Designing a minibinder against a DUF2853 family protein

The target is a DUF2853 family protein from Phyllobacteriaceae, with the sequence: MDDHLADIRRYDPTADAEAVERIVKYLGVALRNPRSVHIDPQESRQIARVRDKWCSGRLGCSDGEKCHLATEMAALAMDGDGEKRRVTFYYLVAKQLGRLEAL

The starting minibinder is: SEIYFELMKTNFETWPPERALETGMKFFERFPEAGRAYLERAETAELTPEVREKAAELREEARRRGLLQ

Computed backbone of the complex, before any changes:
């Protein structure tokens, strides 16, 4: 739990613990599975799920181009890092979309 | 074009300066027209001095990498 907040704060020092907690609750059991606790932003099926379920669904962003570009920007921000945490990617996308308050 | 401007602006407002510059350059390399449009709008937009300074750093690094002129 606290590891996620620390990882996110490497990208956004102002990250709020409550926002991170809500993302953790949203992702639920996926975070306890070694196959899904990380994300590969270059894997198109994984990114399509983020666009459809996270951006459009939970965050309510109806602009498909904006959702696409926000996921691209988040992927670029994390590029060069080792294993990429799913919570961190979801946080960065929400921040790029200006939708952290929707959590 | 407004979408690109908003995303780039958020990048420089949120992330640590060195990471923001690196991410902005990677974005510029992937979407060159968007990067140029951002720099043009940064000259005339109502931006904080801090964000304008970061736009200037982006411009210089883009020149250094051959993405401009």
């Amino acid at each position: 739990m606290d590891d996620h907040l620390a990882d996110i704060r490497r990208y956004d020092p102002t990250a709020d613990a409550e926002a991170v907690e809500r993302i953790v609750k949203y992702l639920g059991v996926a975070l306890r599975n070694p196959r899904s606790v990380h994300i590969d932003p270059q894997e198109s099926r994984q990114i399509a799920r983020v666009r459809d379920k996270w951006c459009s669904g939970r965050l309510g962003c109806s602009d498909g181009e904006k959702c696409h570009l926000a996921t691209e920007m988040a992927a670029l921000a994390m590029d060069g890092d080792g294993e990429k945490r799913r919570v961190t990617f979801y946080y960065l996308v929400a921040k790029q979309l200006g939708r952290l308050e929707a959590l | 074009s407004e979408i690109y401007f908003e995303l780039m602006k958020t990048n420089f407002e949120t992330w640590p300066p060195e990471r923001a510059l690196e991410t902005g350059m990677k974005f510029f390399e992937r979407f060159p027209e968007a990067g140029r449009a951002y720099l043009e709008r940064a000259e005339t937009a109502e931006l904080t001095p801090e964000v304008r300074e970061k736009a200037a750093e982006l411009r210089e690094e883009a020149r250094r990498r051959g993405l401009l002129q």

All structures and binding outcomes here are computational predictions, not experimental measurements.

Round 1. Set against the target, K9Q+W15F is predicted to rank above the starting design. Binder position 9, in helix 1, makes no lasting contact with either side chain. In the following loop, tryptophan 15 touches target Y11, D12, L92, K95 and Q96, whereas phenylalanine keeps only L92 and K95. The smaller ring may settle more easily, but neither change is tested alone. Both are carried forward.

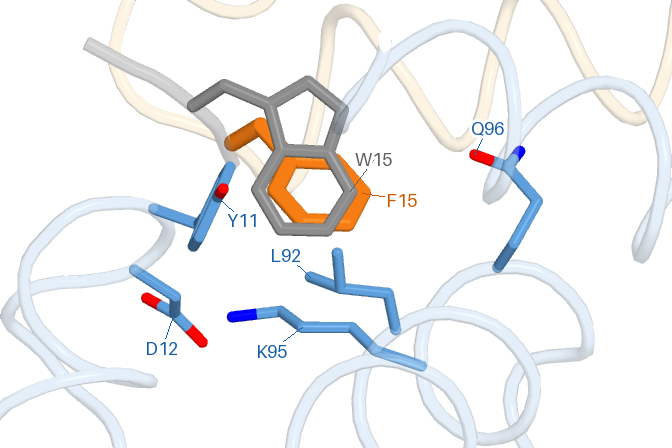
W15F near target Y11, L92 and K95, with the old side chain gray, the new one orange and target residues blue. Here and below, any dashes link polar atoms that lie close in one sampled model; the text follows the consensus of the predictions, so the two can differ.

Round 2. Swapping in T10Q+V51E is expected to give a weaker binder than the best design so far. In helix 1, glutamine 10 retains threonine's contact with target Q96 and adds a hydrogen bond to the target's K95 backbone, while binder L7 loses its backbone hydrogen bond to Q96. Position 51, in helix 4, stays off the interface. A new hydrogen bond does not guarantee a net gain, and the pair is dropped.

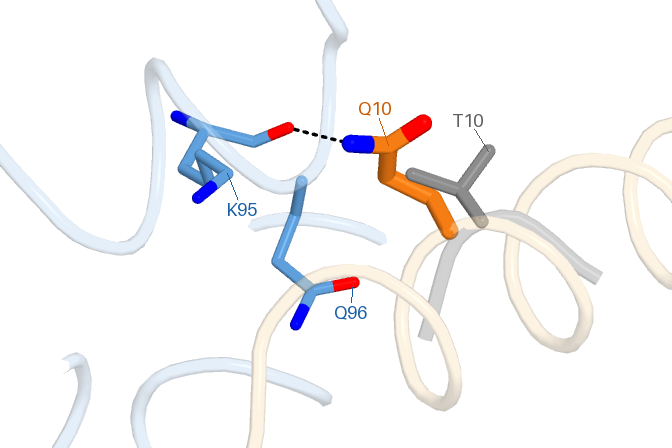
T10Q beside target K95 and Q96.

Round 3. Predicted binding after E6D+L7H is far worse than that of the best design so far. Both positions lie in helix 1. The shorter aspartate loses glutamate's salt bridge to target K66. Histidine still meets target L69, A70 and Q96, but a polar ring probably suits this largely nonpolar patch less well than leucine.

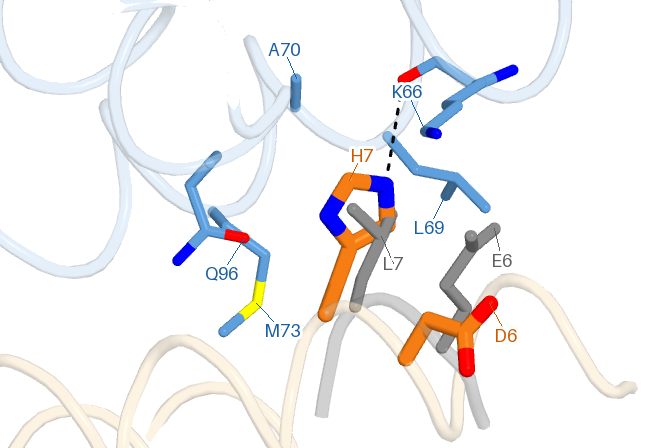
L7H and E6D with target K66, L69, A70 and Q96.

Round 4. The short version for L7Y+F15W+P16V: likely much worse binding. Tyrosine 7 keeps leucine's neighbors, reaches target M73 and hydrogen bonds to the target's K66 backbone. In the loop, tryptophan regains target Y11, and valine 16 adds a backbone hydrogen bond to it. These gains do not explain the result. Crowding at position 7, the loss of proline's rigidity or the broken salt bridge from binder E6 may contribute.

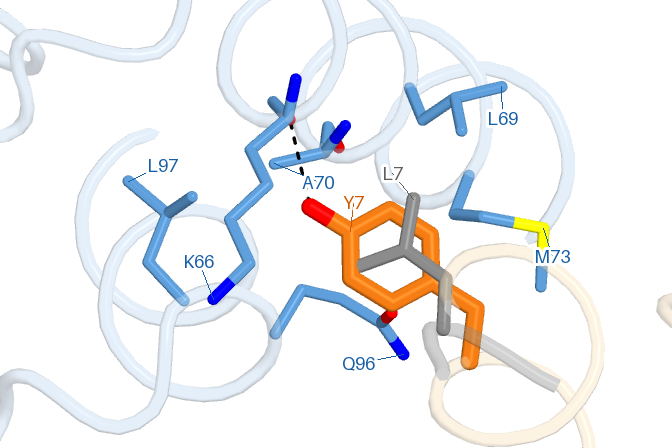
L7Y among target K66, L69, A70, M73 and Q96.

Round 5. Carrying T23Y, the binder forms a modelled interaction stronger than that of the best design so far. Threonine 23, in helix 2, lies against target M73 and A77. Tyrosine keeps A77 and extends to hydrogen bond with the target's Y11 backbone, which plausibly helps anchor the helix. This single change is kept.

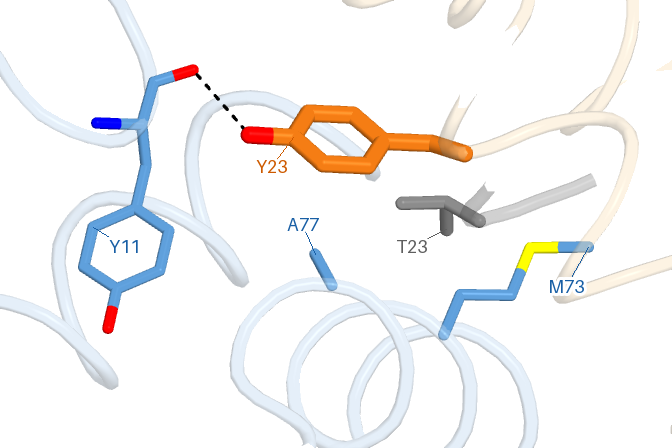
T23Y with target Y11, M73 and A77.

Round 6. The prediction for T10I places it about level with the best design so far. Like threonine, isoleucine rests on target Q96, and it also reaches G98. The added nonpolar contact brings no clear benefit here, so threonine stays.

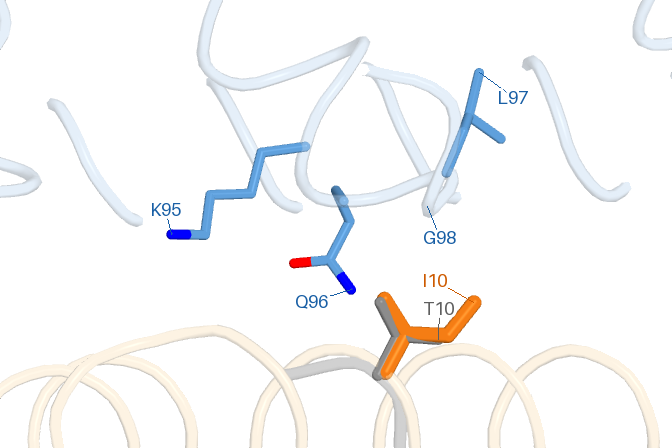
T10I near target Q96 and G98.

Round 7. Swapping in I3V+E6M+F15L is predicted to leave a much weaker binder. In helix 1, valine loses isoleucine's hold on target E65, K66 and L69, and uncharged methionine gives up the K66 salt bridge. Leucine 15 meets target Y11 instead of D12, L92 and K95. The binder shifts on the target, perhaps because both ends of the helix lose support together.

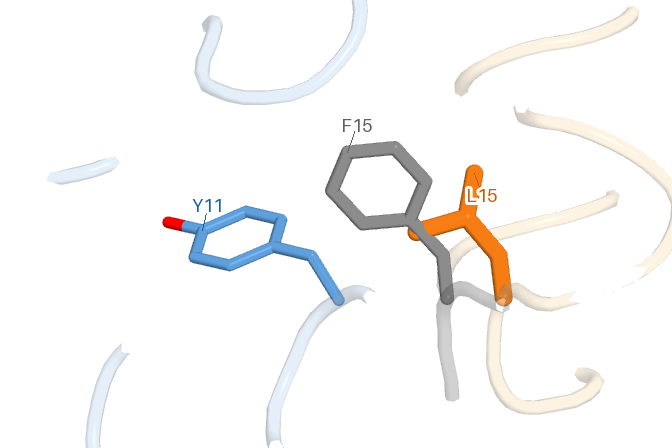
F15L near target Y11, with the old binder laid onto the new pose.

Round 8. Modelled binding after L7N+K26I+R30N falls far below that of the best design so far. Leucine 7 had been nestled among target K66, L69, A70 and M73, while K26 and R30 of helix 2 leaned on target L76. The variant cannot be placed reliably, so its contacts are unknown. Polar asparagine in the leucine's site is one plausible cause.

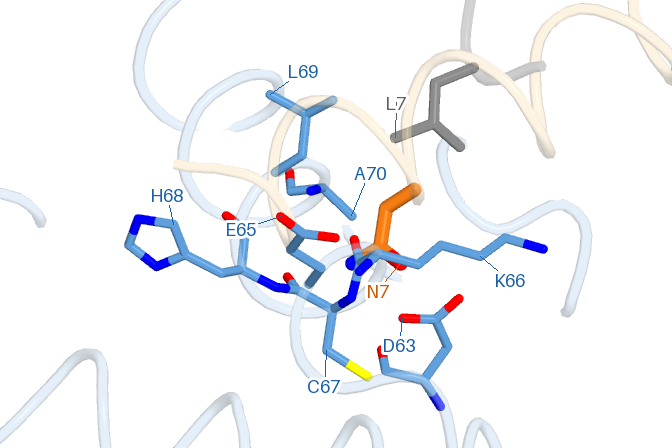
L7N near target K66, L69 and A70, with the variant laid onto the earlier design's pose.

Round 9. In brief, for Q9R+Y23T+E60R: likely far worse binding. Threonine 23 still touches target A77 but loses tyrosine's hydrogen bond to the Y11 backbone. Binder positions 9 and 60, the latter in helix 4, have no stable target contact before or after. The lost bond may matter, though the arginines also make the binder more positive and could act indirectly.

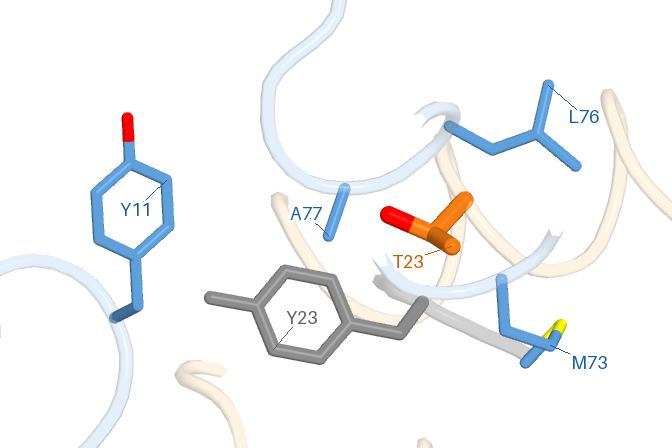
Y23T with target Y11 and A77.

Round 10. With F27G+F31I, the computed interaction is much weaker than that of the best design so far. Binder F27, in helix 2, covers target M73, L76 and Q96, and F31, in the next loop, covers L69. Their replacements only graze the target. Removing the rings probably leaves this nonpolar surface poorly covered, and glycine may also loosen the helix.

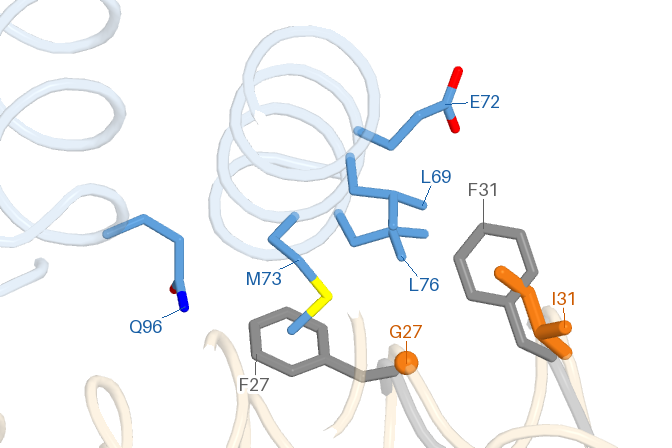
F27G and F31I facing target L69, M73 and L76.

Round 11. Evaluating Y23T+L58A puts its predicted binding far below the best design so far. Position 23 again keeps target A77 and loses the hydrogen bond to Y11. Position 58, in helix 4, has no steady contact either way, but trimming a leucine could disturb the binder's own packing. The two effects cannot be separated.

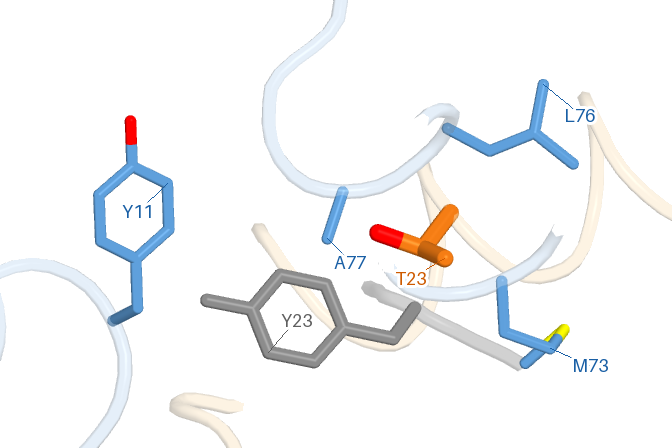
Y23T beside target Y11, L76 and A77.

Round 12. Introducing I3T+F27V+F31P is expected to weaken the binder greatly. Threonine 3 retains isoleucine's contacts with target E65, K66 and L69, though it is more polar. Valine 27 just brushes target M73, and proline 31 loses L69. As in round 10, the likely cost is the missing aromatic cover.

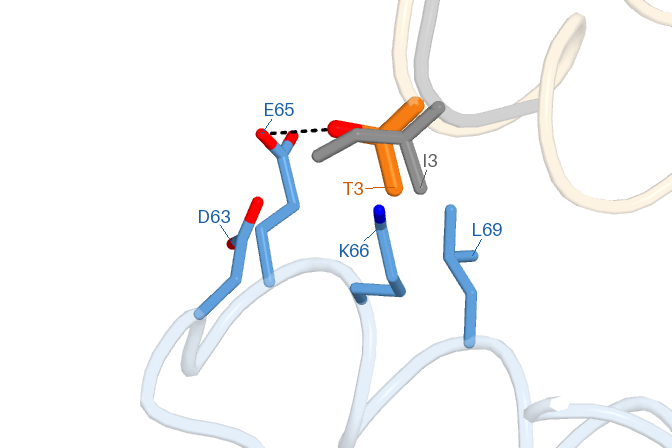
I3T against target E65, K66 and L69.

Round 13. After I3F+K26P, predicted binding is far poorer than that of the best design so far. No dependable binding position emerges, so only the old contacts are known: binder I3 with target E65, K66 and L69, and binder K26 with target L76. Proline lacks the backbone NH needed within a helix and may distort helix 2, while phenylalanine may fit position 3 badly.

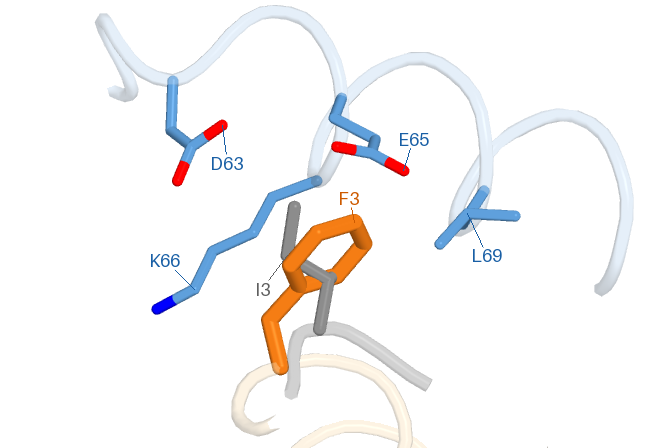
I3F near target E65, K66 and L69.

Round 14. The short version for L7K+F15R+Y23F: probably much worse binding. Again the model finds no trustworthy placement. Lysine brings charge to the site facing target L69, A70 and M73, and arginine does so beside target L92 and the positive K95. Phenylalanine 23 lacks the hydroxyl that bonded to target Y11. Any of these could contribute.

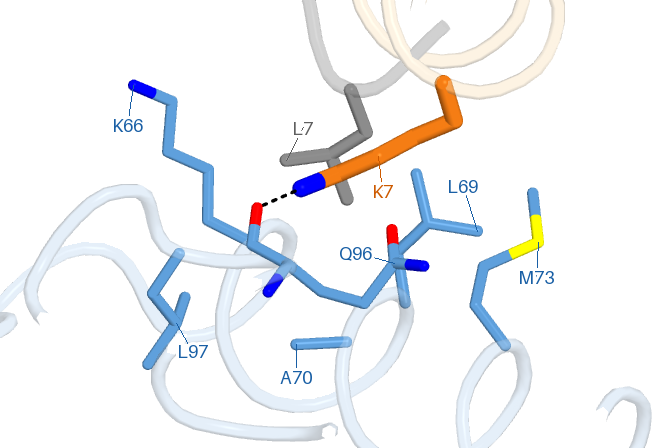
L7K near target K66, L69, A70 and M73.

Round 15. Carrying T10I+N11A+Y23T, the binder is predicted to engage the target more strongly than the best design so far. Isoleucine 10 adds target K95 to Q96. Its helix 1 neighbor, an asparagine that hardly reached Q96, becomes an alanine lying against target M73. Threonine 23 gives up the Y11 hydrogen bond and sits on target L76 and A77. Since T10I alone was neutral and Y23T alone would undo round 5, a small nonpolar residue at 11 may be what lets the helices seat well, but N11A is never tested alone. All three changes are carried forward.

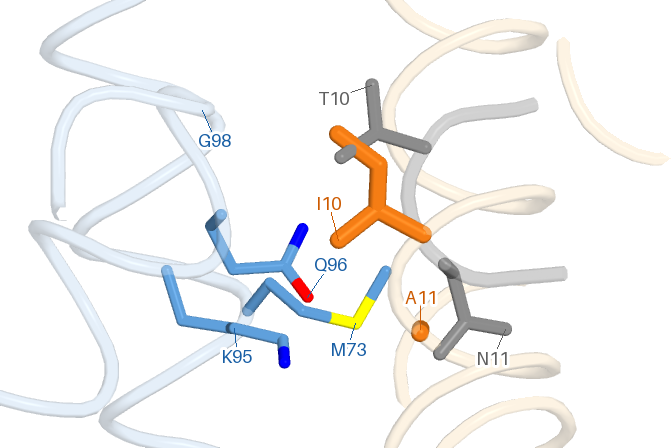
T10I and N11A with target M73, K95 and Q96.

Round 16. Modelling I10Y+F15M places it far below the best design so far. Tyrosine 10 keeps target Q96 but loses K95. Binder F15 now rests on target Y11 and A77, which flexible methionine only skims, and binder A11 loses target M73. The replacements appear to fit less snugly around the end of helix 1.

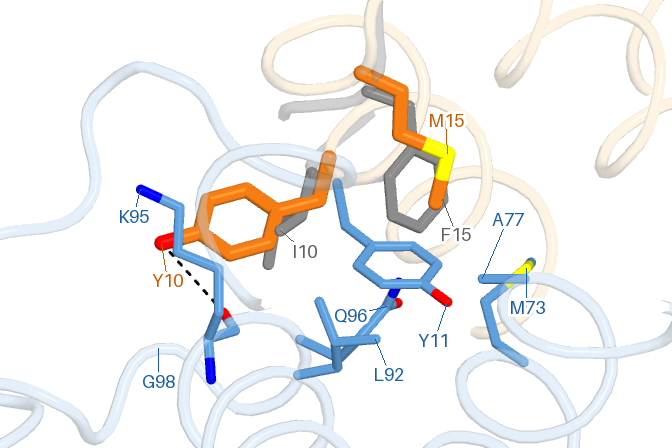
I10Y and F15M with target Y11, A77, K95 and Q96.

Round 17. Swapping in T14S+R19M+R30H is expected to leave a far weaker binder. At the end of helix 1, serine trades threonine's packing against target D12 and K95 for a backbone hydrogen bond to K95. In helix 2, methionine 19 keeps target Y11 but loses arginine's hydrogen bonds to the R10 and A77 backbones. Histidine 30 touches target L76 in place of a salt bridge to E72. These losses seem to outweigh any relief from removing a positive charge near target R10.

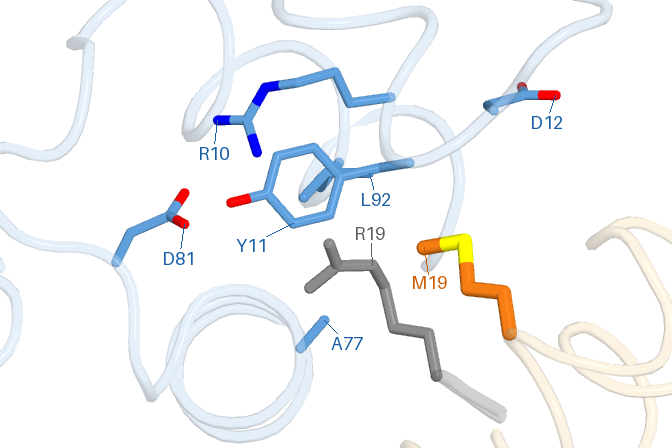
R19M among target R10, Y11, A77 and D81.

Round 18. Computed binding after L7V+P16F+K26R is much worse than that of the best design so far. Valine 7 touches target M73 but loses leucine's contacts with L69, A70 and Q96. Phenylalanine 16 keeps target P13 and exchanges Y11 for R10. Arginine 26 replaces lysine's salt bridge to target D79 with hydrogen bonds to the L76 and D79 backbones. Valine may be too short for its site, though the other changes could share the cost.

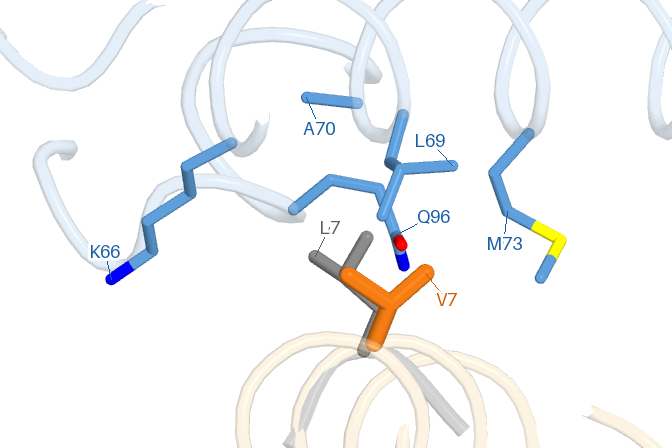
L7V with target L69, A70, M73 and Q96.

The best design overall comes from round 15. It differs from the start by K9Q+T10I+N11A+W15F and is predicted to bind far better, with a confidently modelled interface. Its sequence is: SEIYFELMQIAFETFPPERALETGMKFFERFPEAGRAYLERAETAELTPEVREKAAELREEARRRGLLQ

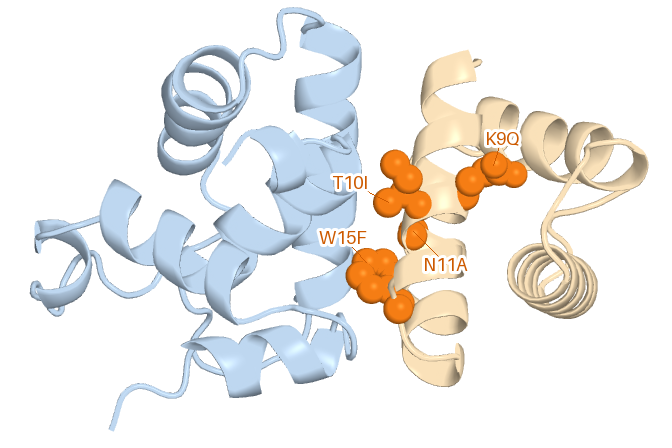
The final complex, with the target pale blue, the binder pale orange and side chains that differ from the start as orange spheres.

The predictions favor a binder that covers the target's L69, A70, M73, L76 and A77 with well-fitted nonpolar side chains. Binder L7, F27 and F31 appear central, supported by I3, A11 and T23. Binder I10 and T14 lie along target K95 and Q96, while F15 and P16 meet target Y11. Tyrosine at 23 helps in one background but is not required. Around this patch, the favored design has long charged side chains: binder E6 pairs with target K66, binder K26 with D79 and binder R30 with E72, while binder R19 bonds to the target backbone.

Most changes were made in groups, so the warnings are inferences. The predictions argue against polar, charged, larger or shorter replacements for binder L7, against shrinking F27 and F31, against nonaromatic residues at 15, and against glycine or proline within helix 2. They also give no support to adding hydrogen bonds at the expense of a good fit.